# Design review: a minibinder against a Streptomyces SRCR domain-containing protein

The starting design is a 75-residue helical minibinder, modelled against an SRCR domain-containing protein from an unclassified Streptomyces. Its second helix lies across the target's strands, while its first helix meets the end of a strand and the loop that follows. All structures and binding effects described here are computed, and would need experiments to confirm them.

Target sequence, possibly one domain of the full protein: MTESLPADVADVLAAVLNTDSPVHAALRRQVPHLSVRARCTCGCGTAYFELDTAEVAPAPADPGTVVAAEAQLVTEAGECPGKVLAFMEGGYLSWLEVCSWSDDIEVTLAAARHWIQPRS

Starting binder sequence: HREMRRLLRKLSPETRESFIYLRAELKAAKNDKEAEEAFEEMLELAEEVSEEERELIMELIELAREEYEERIRNQ

Predicted complex (target, then binder):
Amino acid sequence: MTESLPADVADVLAAVLNTDSPVHAALRRQVPHLSVRARCTCGCGTAYFELDTAEVAPAPADPGTVVAAEAQLVTEAGECPGKVLAFMEGGYLSWLEVCSWSDDIEVTLAAARHWIQPRS
Amino acid sequence: HREMRRLLRKLSPETRESFIYLRAELKAAKNDKEAEEAFEEMLELAEEVSEEERELIMELIELAREEYEERIRNQ
Repeated sequence: MTESLPADVADVLAAVLNTDSPVHAALRRQVPHLSVRARCTCGCGTAYFELDTAEVAPAPADPGTVVAAEAQLVTEAGECPGKVLAFMEGGYLSWLEVCSWSDDIEVTLAAARHWIQPRS
Repeated sequence: HREMRRLLRKLSPETRESFIYLRAELKAAKNDKEAEEAFEEMLELAEEVSEEERELIMELIELAREEYEERIRNQ
């Protein structure tokens, strides 16, 4: 029925959608319905989503696209080479973006799953 | 992408965060009016920072504009 998300995508989404807010709760309910329709060709792992909006309710949100969750990436050595951002459109998860600013450290979504520090 | 990473690396952490958020708002823009509002905010950021960072942000704005125009062209 629903195909599994790639592990890098699933782990990062779980890590960033980590509050009890109504928005994050609704978005977490959307995750089992997501599929990845495309990845950025630059190799960072940014994932663009597709889901059937008839199967699950939207998060409470204004119309349009906003950042629904974000996390700074911190390596084991304490460096901060980038961040991840989860975008929603019209209350539905739309893409998960990796943004990086280091030439020395390769920042991918797969690496990011180990570098997210939750905030309470 | 690569040019954007190079320029972002040169910004102070606080300025970088501000620009990343504004670029995300530009990506979320649904029409030219929303895009222009995001560009205006980027220009305001450039006015608030040092001359060195202003030059970097002006280059970043041009890259963001190219990204936006390419997106519109491919729709």

From helix 1, binder R5 rests on target S100, and binder R9 lies against target W101 while forming a salt bridge with D103. On helix 2, binder R16 also meets W101. Binder I20 sits among target K83, C99 and W101, and binder Y21, A24 and A28 touch target V67, F87 and T65, respectively. Salt bridges surround these contacts, joining binder E17 to target K83, binder R23 and K27 to target E97, and binder K30 to target E89.

## 1. R9K

When R9K is introduced into the starting design, predicted binding to the target is left essentially unchanged. The lysine still lies against target W101 but gives up the arginine's salt bridge with target D103. Elsewhere, binder Y21 gains a hydrogen bond to target E70, and binder I20 loses touch with target K83. Either the bridge contributes little or these changes offset one another. The starting design remains the running best.

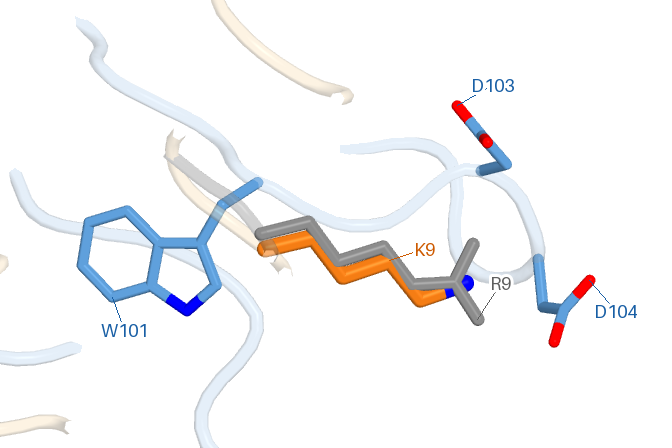
R9K near target W101, D103 and D104, with the old side chain in gray, the new one in orange and target residues in blue. Throughout, dashed lines are the polar contacts of just the one model drawn; some don't hold up in repeat predictions, and the text doesn't count them.

## 2. E17S

Here E17S is examined, and computed binding is about the same with it. Serine removes the charge that pairs with target K83, and the mutant cannot be placed reliably enough to show new contacts. The outcome suggests that glutamate brings little net benefit despite its salt bridge. The mutation is not kept.

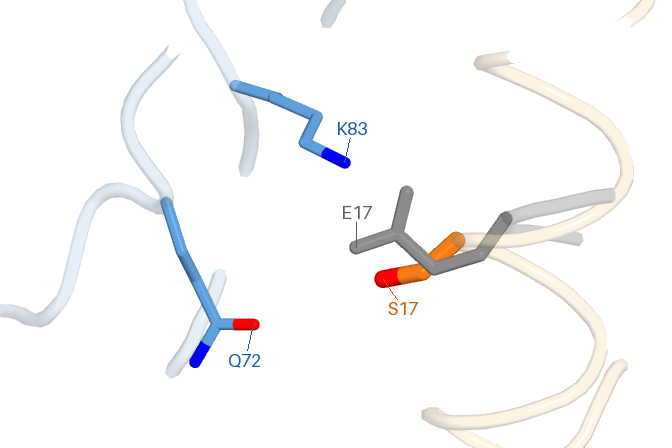
E17S, shown with target Q72 and K83.

## 3. R9H+Y21A

Little or no effect on affinity is expected from R9H+Y21A. Histidine is shorter than the arginine that reaches target W101 and D103, and alanine lacks the ring that touches target V67. The mutant's position on the target is uncertain, so the contacts do not explain why these changes are tolerated. Neither is carried forward.

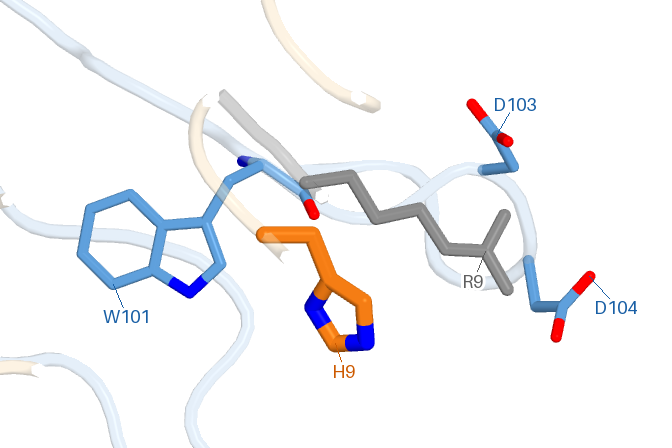
R9H, shown with target W101, D103 and D104.

## 4. L8Y

The complex formed by the target and the binder bearing L8Y is predicted to be tighter than with the running best. On helix 1, leucine only grazes target S100 and W101, whereas tyrosine settles against W101. The larger aromatic side chain probably covers more of the tryptophan's flat surface.

Other contacts shift too. Binder H1 meets target C40, binder A28 moves from target T65 to V66, and binder I20 loses target K83 and W101. L8Y is kept, and this mutant becomes the running best.

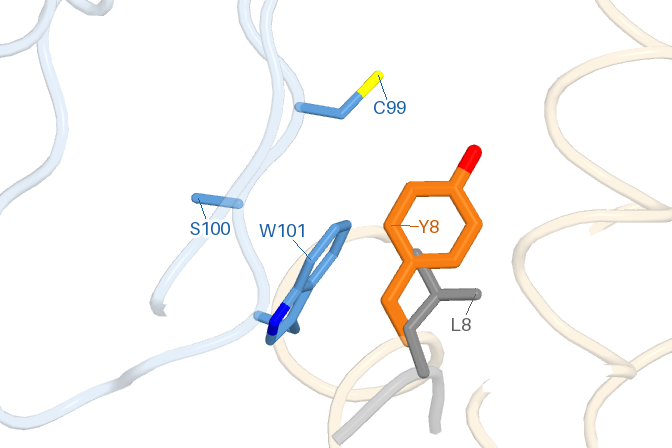
L8Y, shown with target C99, S100 and W101.

## 5. E17Y+I20L

Carrying E17Y+I20L, the binder forms a modelled interaction that is weaker than that of the running best. Before the change, binder E17 pairs with target K83 while sitting near the like charge of target E70, and binder I20 rests on target L85 and C99. Tyrosine trades charge for bulk, and leucine moves the side chain's branch point. No dependable arrangement emerges for the mutant, and either mutation could be responsible. Both are dropped.

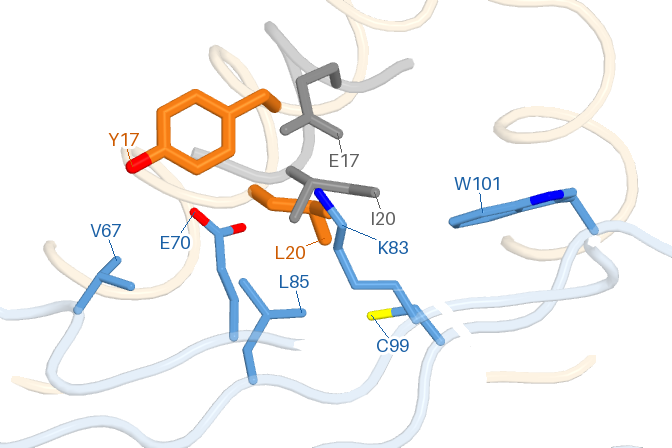
E17Y+I20L, shown with target V67, E70, K83, L85, C99 and W101.

## 6. R16Q

The predicted binding outlook for R16Q is negative. Binder R16 lies against target W101, where a long side chain with a flat, positive tip suits the aromatic ring. Glutamine is shorter and neutral, so it plausibly makes a poorer partner, although its own contacts are unresolved. R16 stays.

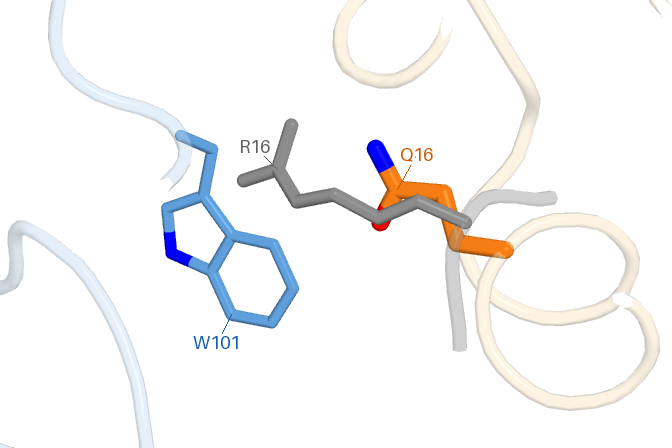
R16Q, shown with target W101.

## 7. E17P

When E17P is introduced into the running best, computed binding is weakened. Proline cannot keep the salt bridge to target K83, and the mutant has no well-defined placement. Serine removes the same charge at no apparent cost in the starting design, so the likelier problem is proline's disturbance of the helix 2 backbone. The mutation is discarded.

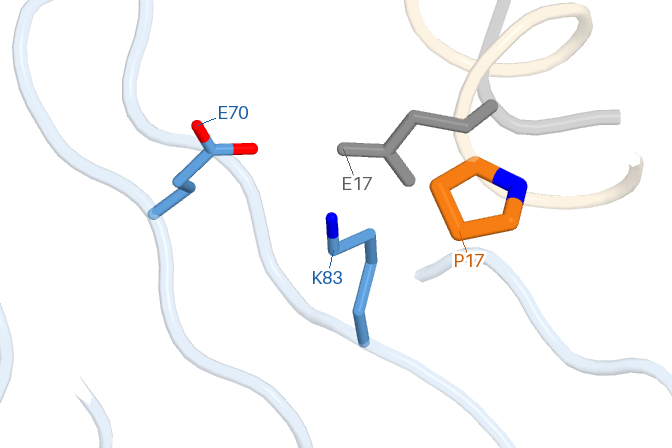
E17P, shown with target E70 and K83.

## 8. I20V

Here I20V is examined, and predicted binding is diminished by it. Isoleucine covers target L85 and C99, a hydrophobic patch on the strands. Valine has the same branching but one carbon fewer and may fill the space less well, though the mutant's structure is too uncertain to confirm this. I20 is retained.

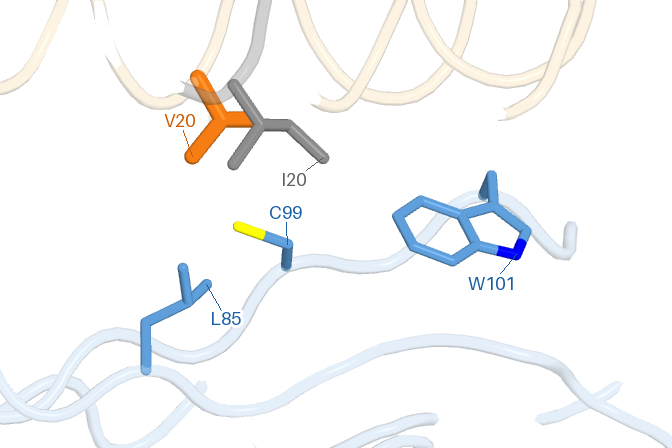
I20V, shown with target L85, C99 and W101.

## 9. H1S+A24G

The expected effect of H1S+A24G on affinity is beneficial. At the binder's N-terminus, histidine contacts target C40 and C42, while serine only brushes C42. On helix 2, alanine rests on target F87, while glycine makes just glancing contact with F87 and W95. Binder K27 gains a contact with target Y48.

Both mutated positions lose packing, so their own contacts do not explain the gain. Removing the alanine methyl may let helix 2 settle differently, but neither mutation is tested alone. Both join L8Y in the running best.

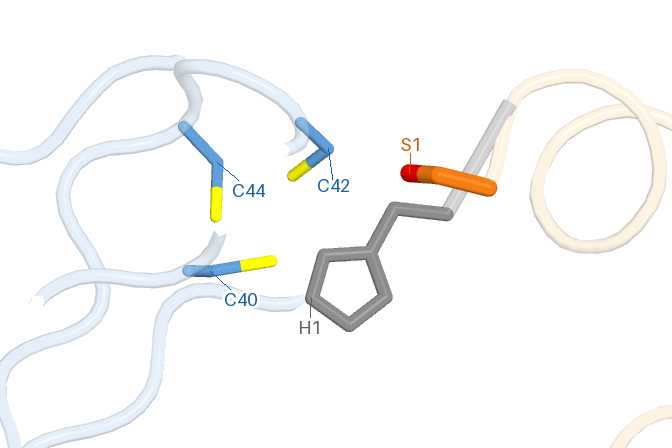
H1S, shown with target C40, C42 and C44.

## 10. R16L

The complex with the binder bearing R16L is predicted to be far looser than with the running best. Leucine replaces the arginine lying against target W101, and no trustworthy binding geometry results. Since glutamine also fares poorly here, the tryptophan seems to favor arginine's reach or positive charge, for which hydrophobicity alone is no substitute. R16L is set aside.

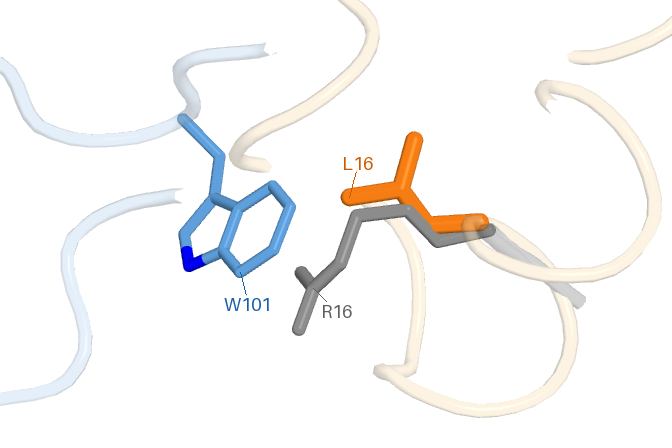
R16L, shown with target W101.

## 11. Y8Q

Carrying Y8Q, the binder forms a computed interaction that is much weaker than that of the running best. Binder Y8 only skims target S100 and W101 in the current model, and the glutamine cannot be located with confidence, so the contacts do not account for so large a loss. The ring may shield W101 or steady helix 1 more than its light contact suggests. Y8 stays.

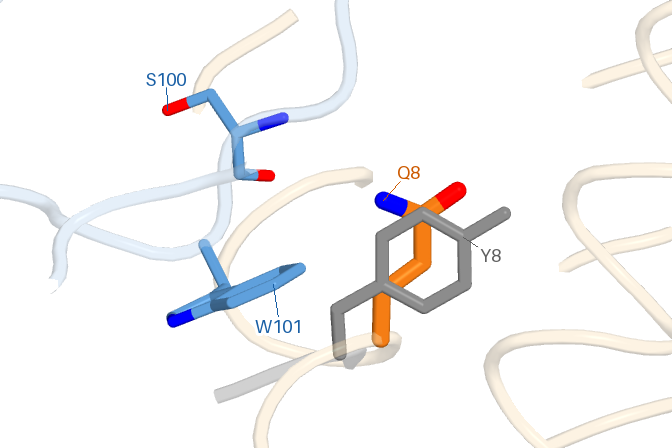
Y8Q, shown with target S100 and W101.

## 12. Y8H+I20L

For Y8H+I20L, the predicted binding outlook is strongly negative. Histidine offers a smaller, more polar ring at the position beside target S100 and W101, and leucine reshapes the side chain covering target L85 and C99. How this mutant docks is unclear. I20L again appears in an unfavorable pair, but its own share cannot be separated. Neither mutation is kept.

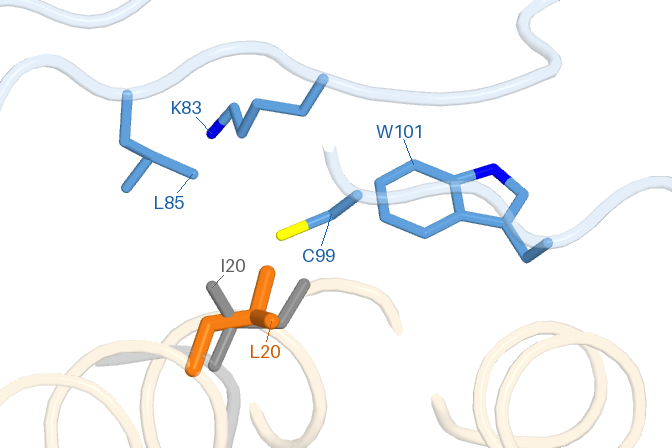
I20L, shown with target K83, L85, C99 and W101.

## 13. Y8N+Y21F

When Y8N+Y21F is introduced into the running best, modelled binding is greatly weakened. Asparagine removes the ring near target W101. Binder Y21 lies against target V67 and E70 and hydrogen-bonds to E70, using a hydroxyl that phenylalanine lacks. The mutant's contacts cannot be established. Given the result for Y8Q, the change at position 8 could be enough to explain the loss, which leaves the hydroxyl's value open. Both tyrosines are retained.

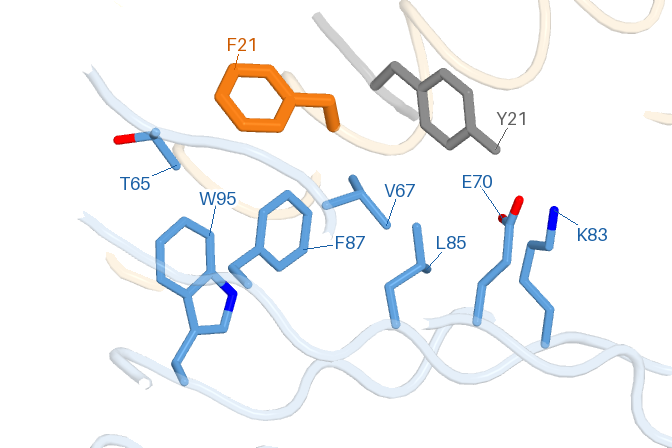
Y21F, shown with target residues including V67, E70, L85 and F87.

## 14. E17D

Here E17D is examined, and predicted binding is greatly enhanced by it. Aspartate keeps the salt bridge with target K83, but the close approach to the negative charge of target E70 disappears. Binder Y8 also regains its packing against target W101.

The shorter acid probably preserves the attraction while easing the repulsion. That reading also fits the neutral result for serine, which would remove both together. E17D is carried into the running best.

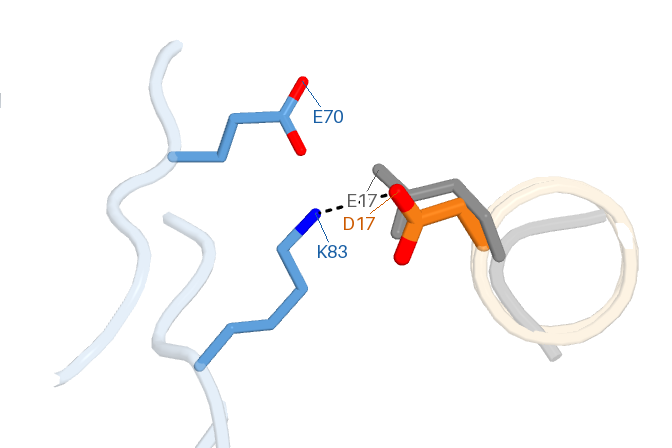
E17D, shown with target E70 and K83.

## 15. A28Q

The computed effect of A28Q on affinity is detrimental. Binder A28 now sits against target E89 and W95. Glutamine keeps those contacts, reaches target V66 and hydrogen-bonds to the backbone of target M88, while binder E25 also meets V66. The added contacts do not explain the loss, but confining a flexible polar side chain and stripping away its water may cost more than they return. A28 stays.

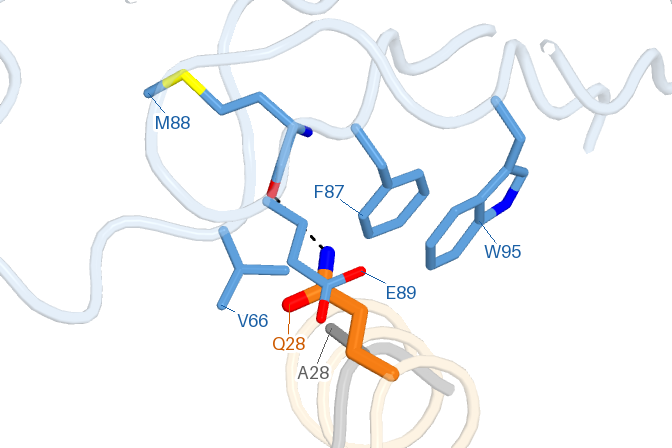
A28Q, shown with target V66, F87, M88, E89 and W95.

## 16. I20V+R23G

The complex with the binder bearing I20V+R23G is expected to be much looser than with the running best. Valine still touches target L85 and C99, but glycine loses the arginine's salt bridge to target E97 and finds no lasting contact of its own. Glycine may also make helix 2 less stable. I20V alone is unfavorable in an earlier background, so the loss cannot be assigned wholly to R23G. Neither is kept.

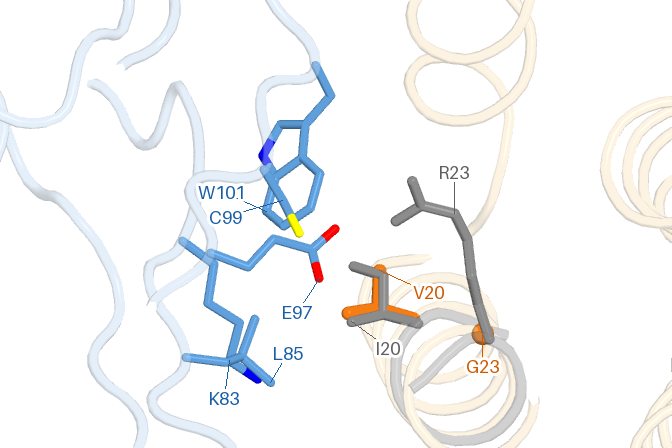
I20V+R23G, shown with target K83, L85, E97, C99 and W101.

## The final design and what the target favors

The best design overall is H1S+L8Y+E17D+A24G. It is predicted to bind far better than the starting design, and its interface is modelled with confidence.

Final binder sequence: SREMRRLYRKLSPETRDSFIYLRGELKAAKNDKEAEEAFEEMLELAEEVSEEERELIMELIELAREEYEERIRNQ

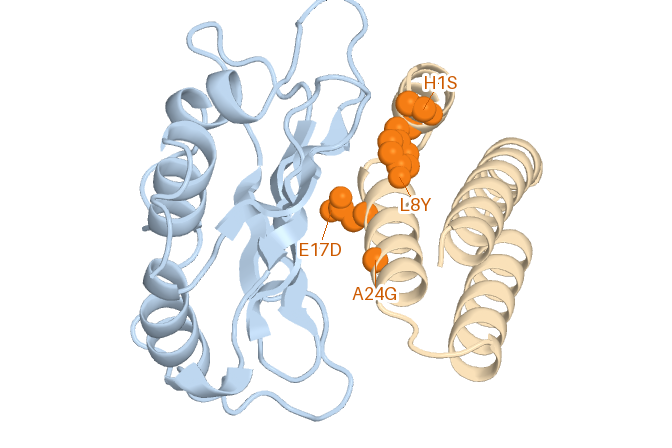
The whole final complex, with the target in pale blue, the binder in pale orange and the side chains that differ from the start as orange spheres.

The predictions favor a binder that surrounds target W101 with tyrosine at position 8 and arginine at 16, supported by R9, which tolerates lysine. Over the strands, they favor isoleucine at binder position 20, on target L85 and C99, and aspartate at 17, which reaches target K83 without crowding E70.

Binder R23 and K27 supply positive charge to target E97, with K27 also meeting target Y48 and W95, and binder Y21 hydrogen-bonds to target E70. These contacts look worth preserving, though no mutant isolates their value. Small residues appear to suit binder positions 24 and 28, with the caveat that glycine at 24 is favored only in combination with H1S.

The predictions argue against smaller polar residues at binder position 8, glutamine or leucine at 16, proline at 17, a shorter side chain at 20 and glutamine at 28. On this surface, they reward well-placed charge and well-matched shape more consistently than added contacts.